The starting design was an 81-residue minibinder of four helices, directed against a bacterial DUF507 domain-containing protein.

Target sequence: MISDDKASHLAHLALGALKKSPSCRFTEDDGKVLREIKRVVAAELLLESEIDKKVRAKLGSYSRQIVEGSPEWDVMYRKTAEEEQKKRAKP

Starting design: SAERRREAALRFPPPAMADLVERYRRAMARFGVPPRVAYEGFLEAAEENLRELEAEGDERYDDDIVFLENLIRAIRKALAQ

Modelled complex:
């Protein structure tokens, strides 16, 4: 999960890179563009946190305990996270 | 082992990164930024951020580094389309 201050820094870097392009002219002021980049990245942080909670609950519900940090846990976590992500992508 | 755990802790699967990149493209389009320009700017930003964090070498940034690596991969895929 990317941290809030790193997400903000990424957004500032992105704004700067866009402003360097001679073919790029914003229809709104820079502050609005920056805020929207931050919102796009921040929405991913919230989504990832919700998915993490659901995945951990599911893995924790198994009768056989999977040790966190083991290769099996890592495989199951990734697989389960992909399943949860697909559920959210379905309208 | 630590490298294995970092790689295995990837919580940003390709579909999620593709969704992020598409949301970014659409947001930038609303401000008049063409898709190629948006992607190139985002890629430059992500690569710079990654270089900064790798240079610090602080393990507290391991999740940030994984996120940025996956984001860069997704942006490059979008540019190749």
């Amino acid at each position: 999960m990317i941290s809030d201050d790193k997400a903000s820094h990424l957004a500032h870097l992105a704004l700067g890179a866009l402003k360097k392009s001679p073919s790029c002219r914003f229809t709104e002021d820079d502050g609005k563009v920056l805020r929207e980049i931050k919102r796009v990245v921040a929405a991913e942080l919230l989504l990832e946190s919700e998915i993490d909670k659901k995945v951990r609950a599911k893995l924790g519900s198994y009768s056989r305990q999977i040790v966190e940090g083991s290769p099996e846990w890592d495989v199951m976590y990734r697989k389960t996270a992909e399943e949860e992500q697909k559920k959210r992508a379905k309208p | 082992s630590a490298e294995r755990r970092r790689e295995a802790a990837l919580r940003f699967p390709p579909p999620a990164m593709a969704d992020l990149v598409e949301r970014y493209r659409r947001a930038m389009a609303r401000f008049g930024v063409p898709p190629r320009v948006a992607y190139e700017g985002f890629l430059e930003a992500a690569e710079e951020n990654l270089r900064e964090l790798e240079a610090e070498g602080d393990e507290r940034y391991d999740d940030d580094i994984v996120f940025l690596e996956n984001l860069i991969r997704a942006i490059r895929k979008a540019l190749a389309q």

All structures and binding effects described here came from computation, with none measured in the laboratory.

Binder helix 2 lay along the target helix spanning V33 to E44, and binder helix 3 covered target L10, L13, A14 and A17. Between them, binder F31 and V33 met the target loop from C24 to E28. Binder helix 1 reached target E48, Y77 and R78, while helix 4 rested against the target's N-terminal residues. Each trial was compared with the template, the best design up to that point, which was initially the starting design.

## Trial 1: F31->G and D64->E

Together, F31->G and D64->E were predicted to impair binding severely. In the template, binder F31 lay against target E28, K32, V33 and E36, and binder D64 touched target I2 and K6. The variant could not be placed reliably, so its contacts were unknown. Glycine may have removed packing and loosened helix 2, but neither replacement was tested alone.

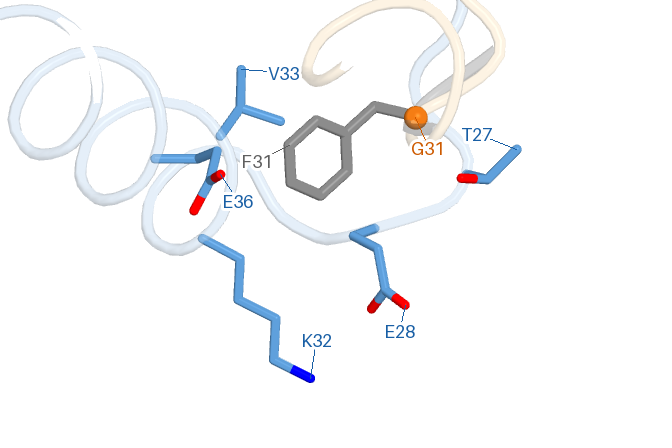
F31->G laid onto the template's pose near target T27, E28, K32, V33 and E36, with the old side chain gray, the new residue orange and target residues blue. The close-ups each come from a single predicted structure, whose polar contacts are dashed; the discussion ignores those that don't recur across predictions.

## Trial 2: G32->N

Predicted binding was essentially unchanged by G32->N. This binder loop position only grazed target T27 with either residue. Backbone hydrogen bonds from binder R30 and F31 to target T27 disappeared at no evident cost, and the template was kept.

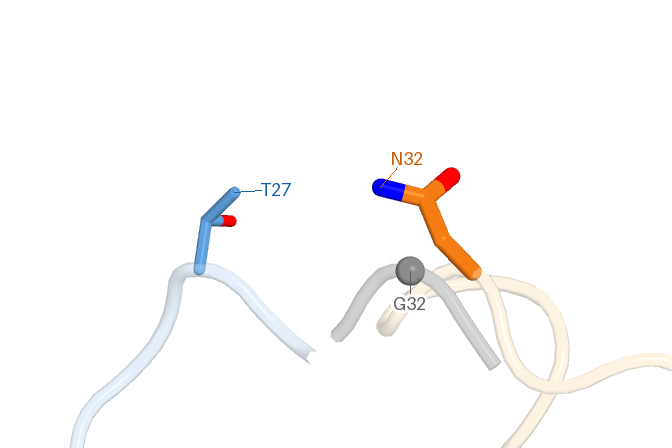
G32->N beside target T27.

## Trial 3: R11->I

R11->I left predicted affinity about the same and was not adopted. Isoleucine in binder helix 1 preserved the packing against target E48 and Y77 but gave up the salt bridge to E48. In this template, the arginine's aliphatic stem apparently mattered more than its charge.

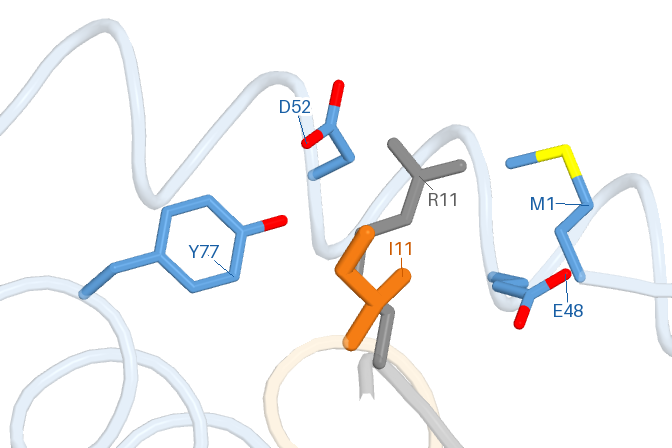
R11->I with target M1, E48, D52 and Y77.

## Trial 4: A45->W

With A45->W, predicted affinity was far lower. The alanine in binder helix 3 had sat against target L13 and A14, and no dependable pose emerged for the variant. An indole ring probably could not fit where the helices approached so closely.

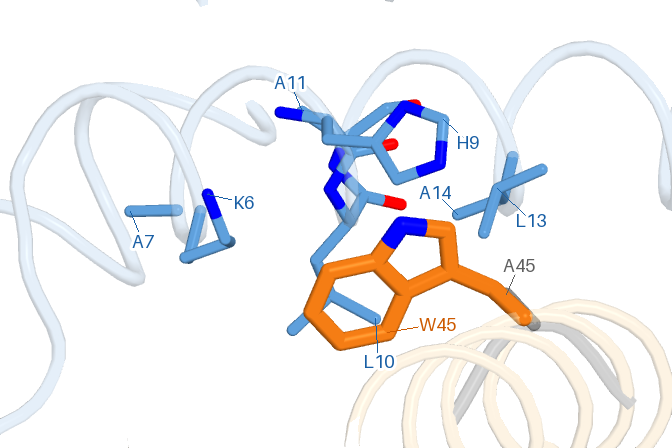
A45->W laid onto the template's pose among target residues including L10, L13 and A14.

## Trial 5: F31->Y

F31->Y made no appreciable difference to predicted binding, so the template stood. Tyrosine retained the backbone hydrogen bonds to target T27 and the packing against target E28, V33 and E36, though not K32. The extra hydroxyl found no partner, consistent with a neutral exchange.

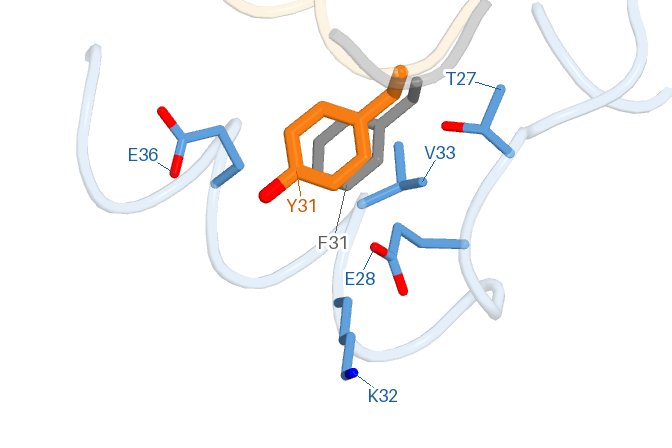
F31->Y with target T27, E28, K32, V33 and E36.

## Trial 6: E3->S

E3->S was predicted to improve binding greatly, and the variant became the template. Neither residue, near the start of binder helix 1, held a steady contact with the target. Elsewhere, binder F42 gained packing against target V41 and binder D64 formed a salt bridge with target K6, while some contacts with the target's N-terminal residues were lost. Removing a negative charge near target E68 may have eased repulsion, although the contacts did not establish this.

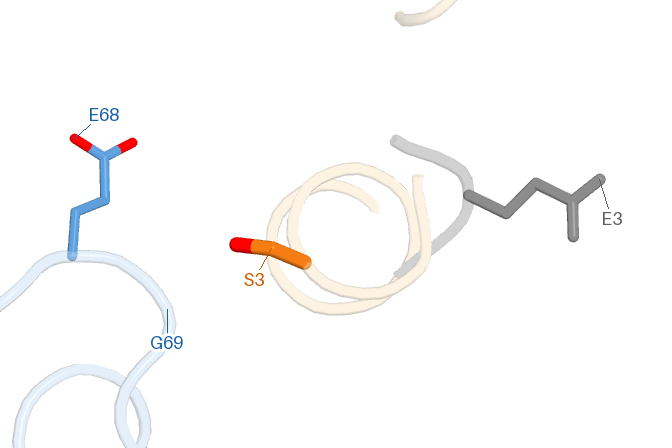
E3->S near target E68 and G69, with the earlier binder laid onto the new pose.

## Trial 7: R6->S

Predicted binding was sharply reduced by R6->S. In the new template, R6 of binder helix 1 formed a salt bridge with target D74, whereas serine made no lasting contact. Binder R11 picked up a bridge to that aspartate, but this apparently did not compensate.

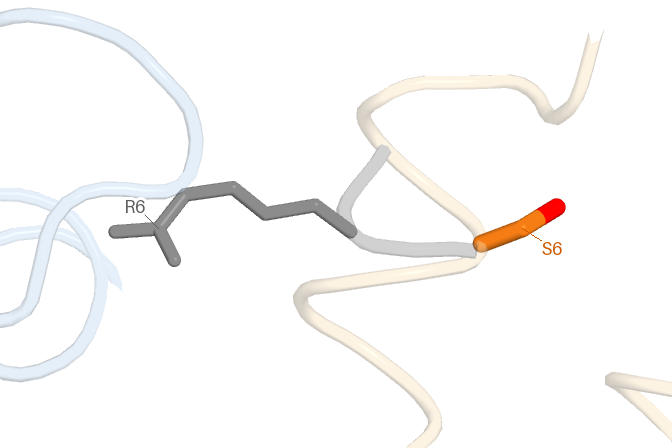
R6->S, with the template laid onto the new pose and no target residue near enough to draw.

## Trial 8: A16->H

A16->H lowered predicted affinity. The alanine in binder helix 2 had only brushed target E44, while histidine hydrogen-bonded to target E48 and lay against target Q85. Binder R11 lost its packing on target E48, and binder L10 left target Y77, suggesting that the new contacts came at the expense of helix 1.

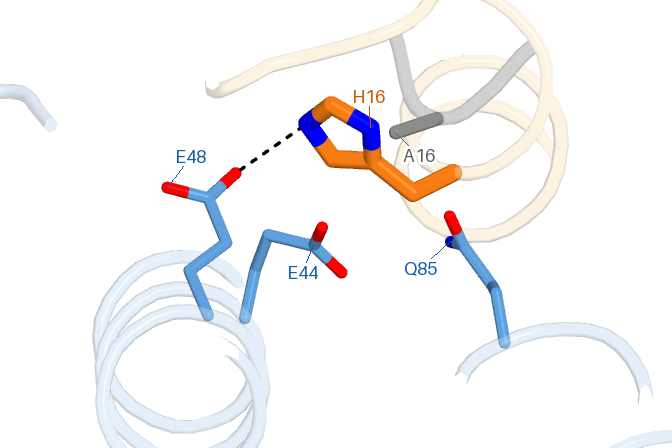
A16->H with target E44, E48 and Q85.

## Trial 9: A27->N

The replacement A27->N was predicted to impair binding. Asparagine in binder helix 2 kept the packing against target E36 and added a hydrogen bond to it. However, binder R30 lost its salt bridge to that glutamate, and binder Y24 came away from target I37. The added bond may have been a poor trade for these interactions.

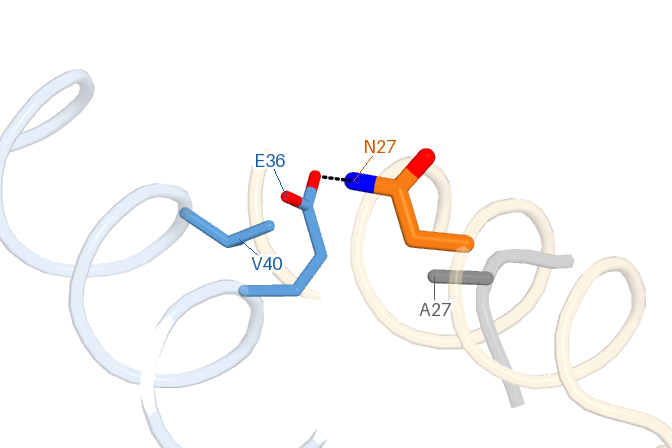
A27->N beside target E36 and V40.

## Trial 10: R6->Y

Predicted affinity was much lower with R6->Y. Tyrosine made no stable contact in place of the salt bridge to target D74, and binder R11 also lost its hold on target E48. Since both a small and a large neutral residue fared badly, the positive charge was probably what counted.

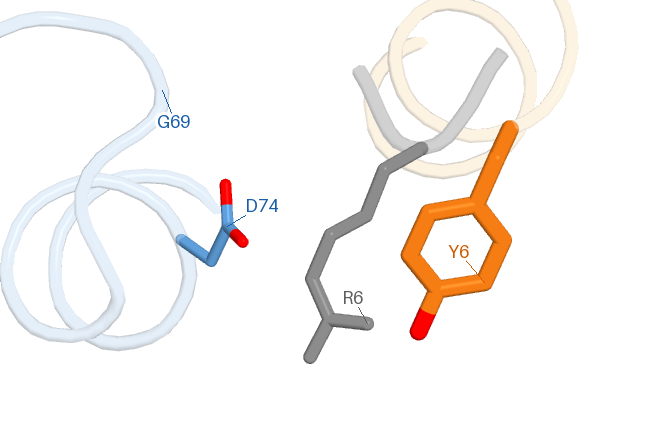
R6->Y near target G69 and D74.

## Trial 11: F31->V

After F31->V, predicted binding was about the same, and the template was retained. Valine still touched target E28 and V33 and kept the backbone hydrogen bonds to target T27, but no longer reached target K32 or E36. An aromatic ring therefore seemed dispensable at this end of binder helix 2.

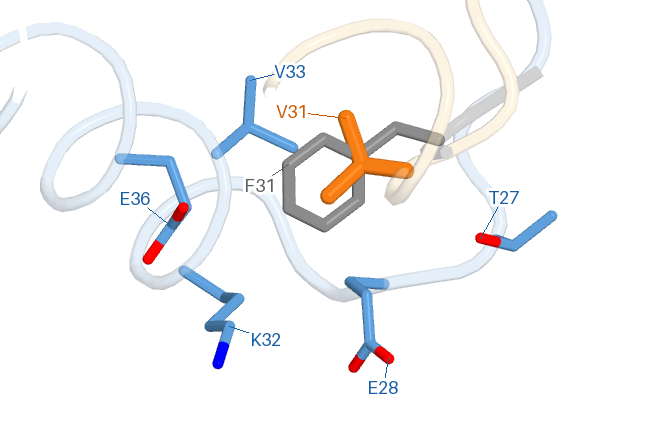
F31->V with target T27, E28, K32, V33 and E36.

## Trial 12: E7->K and A45->V

Combining E7->K with A45->V greatly reduced predicted binding. Binder E7 had formed a salt bridge with target R56 and a hydrogen bond to the backbone of target G69, and lysine kept neither. Binder V45 still lay against target L13 and A14, although neighbouring binder E44 lost its packing on target A17. Charge reversal, added bulk or both could have been responsible.

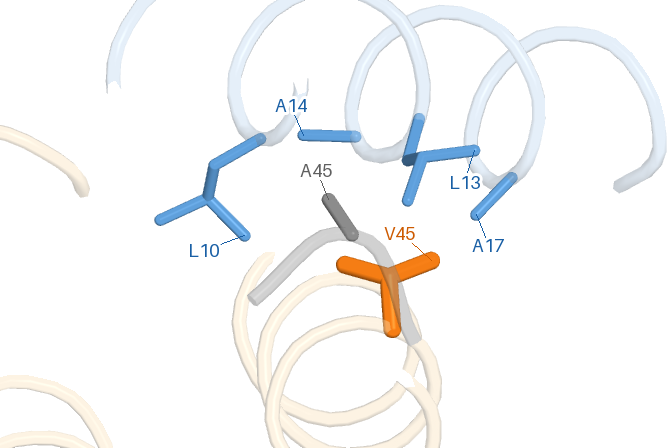
A45->V with target L10, L13, A14 and A17.

## Trial 13: F12->I and E44->M

The pair F12->I and E44->M was predicted to impair binding heavily. Binder F12, in the loop after helix 1, had rested on target L45 and E48, but isoleucine held no steady contact. In binder helix 3, methionine gave up the salt bridge to target K20 and scarcely reached target A17. Either loss might have explained the result.

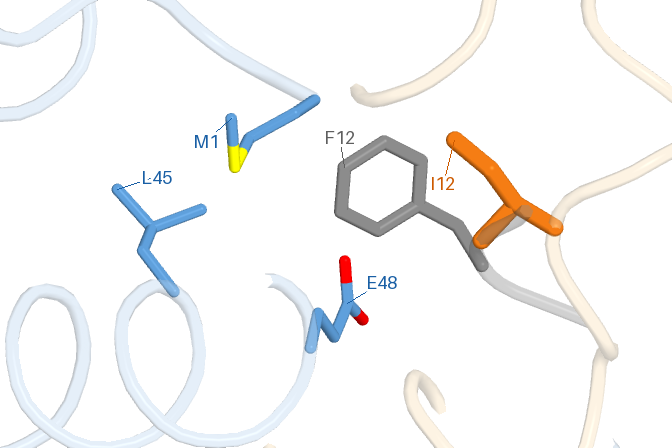
F12->I with target M1, L45 and E48.

## Trial 14: R11->F and M28->R

R11->F with M28->R gave a far lower predicted affinity. Binder R11 had formed salt bridges with target E48 and D52, whereas phenylalanine only skimmed target Y77. Arginine at binder position 28 kept the contact with target I37 but lost target V33, and brought a charge to a hydrophobic patch. Both changes were plausibly harmful, but their effects were not separated.

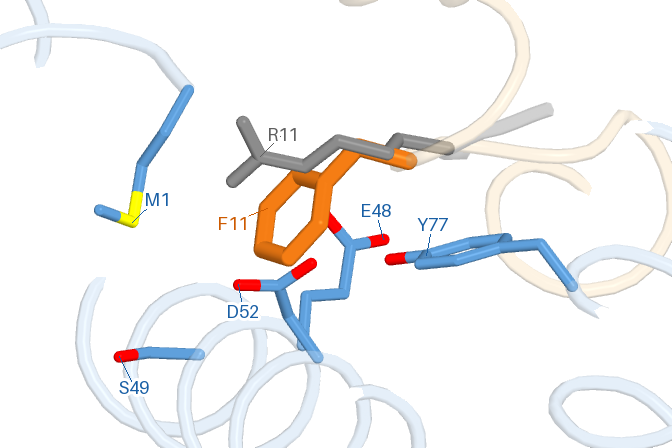
R11->F among target residues including E48, D52 and Y77.

## Trial 15: L10->A and D63->E

Predicted binding was improved by L10->A and D63->E, and both were carried into the template. Binder L10 had lain against target D74 and Y77, while alanine touched target R78 instead. Position 63, in binder helix 4, had no steady contact before or after. Binder S3 gained a hydrogen bond to target D74, although binder R11 lost its salt bridge to target E48. The smaller side chain may have let helix 1 resettle, but the gain could not be assigned to either replacement.

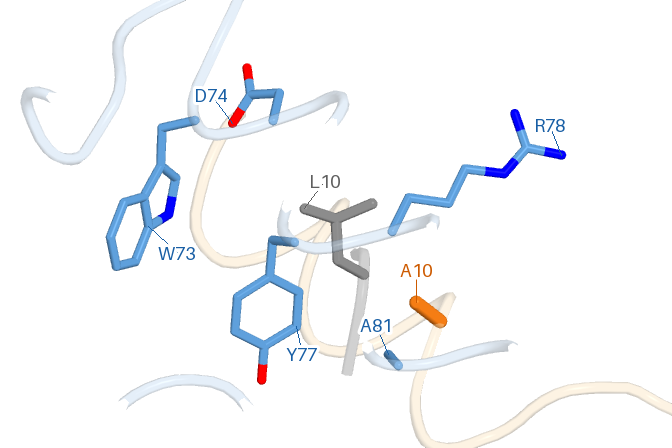
L10->A with target W73, D74, Y77, R78 and A81.

## Trial 16: V37->Q and A38->Y

Introducing V37->Q and A38->Y strongly reduced predicted binding. In binder helix 3, glutamine exchanged valine's packing against target C24 for a hydrogen bond to target S23. Tyrosine, like the alanine before it, made only glancing contact with target L18. Lost nonpolar packing or crowding may have contributed, but these modest changes did not account for so large an effect.

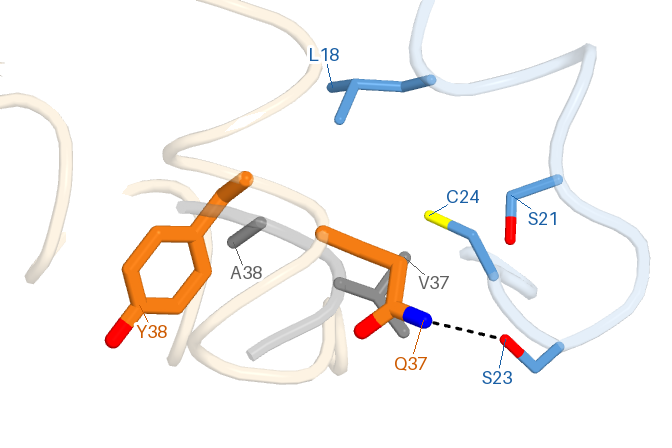
V37->Q and A38->Y with target L18, S21, S23 and C24.

## Trial 17: F12->Q

F12->Q was predicted to impair binding severely. Glutamine lost the ring's packing against target L45 and E48, and binder S3 and R6 both lost their interactions with target D74. The phenylalanine thus appeared to help anchor helix 1, a reading consistent with the earlier variant containing F12->I.

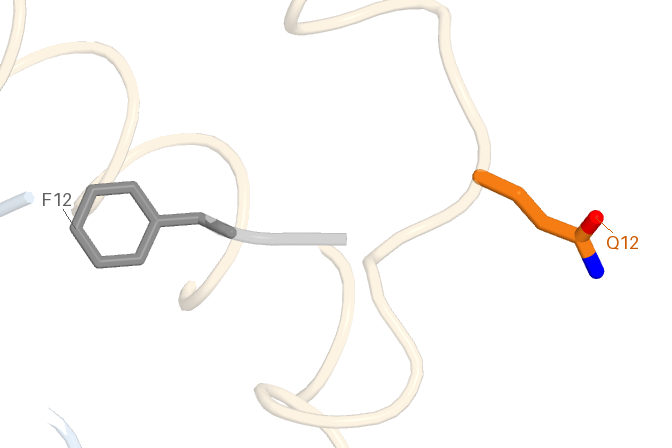
F12->Q, with the template laid onto the new pose and no target residue within drawing range.

## Trial 18: R11->W

Predicted affinity fell steeply with R11->W. In this template, binder R11 lay against target E48 and I51, formed a salt bridge with target D52 and hydrogen-bonded to target Y77 and Q85. Tryptophan sustained none of these contacts. Isoleucine had been tolerated in the starting design, so the bulky, rigid ring may have mattered more than the lost charge.

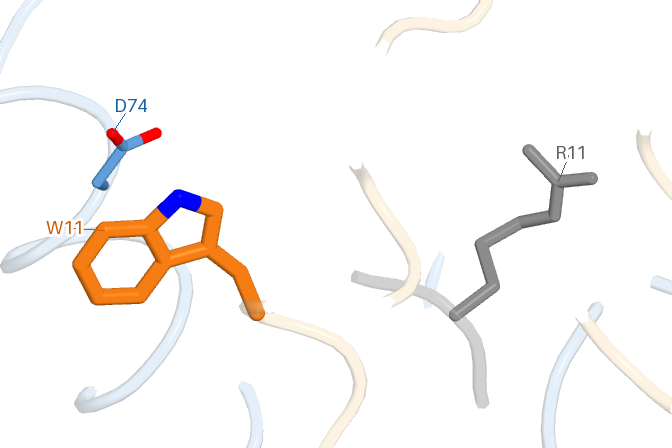
R11->W near target D74, with the template laid onto the new pose.

## Trial 19: D64->W

D64->W left predicted binding effectively unchanged and was not carried forward. Tryptophan in binder helix 4 replaced the salt bridge to target K6 with broader packing against target I2, K6, L10 and L45. The hydrophobic gain may have roughly offset the electrostatic loss.

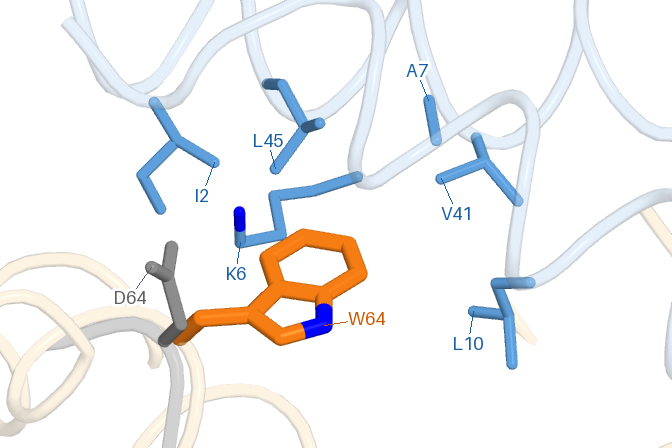
D64->W among target residues including I2, K6, L10 and L45.

## The resulting design

The best design overall was the template from trial 15, carrying E3->S, L10->A and D63->E. Its predicted affinity was far higher than that of the starting design, and its interface was modelled with confidence.

Final design: SASRRREAAARFPPPAMADLVERYRRAMARFGVPPRVAYEGFLEAAEENLRELEAEGDERYDEDIVFLENLIRAIRKALAQ

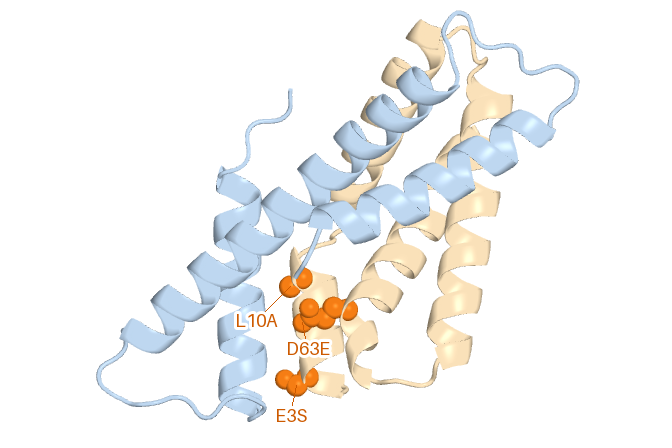
The whole final complex, with the target pale blue, the binder pale orange and the side chains from E3->S, L10->A and D63->E as orange spheres.

## What the target wanted from a binder

The predictions favored charge matching along binder helix 1, with arginine at position 6 facing target D74 and serine rather than glutamate at position 3. Binder E7, opposite target R56, and the small binder A10 were also favored, though only on evidence from paired replacements. Binder position 11 suited arginine or, in the starting design, isoleucine, and position 12 suited phenylalanine against target L45 and E48.

Along helices 2 and 3, the favored designs kept alanine at binder positions 27 and 45, facing target E36 and target L13 and A14, respectively. They also kept nonpolar binder M28 and V37 and the salt bridge from binder E44 to target K20, none of which was tested alone. There was more freedom at binder position 31, which accepted phenylalanine, tyrosine or valine, and at positions 32 and 64.

The predictions disfavored neutral residues at binder position 6, bulky rings at 11 and 45, and loss of the ring at 12. Larger polar residues at binder positions 16 and 27 were also disfavored, as their new hydrogen bonds came with the loss of existing contacts.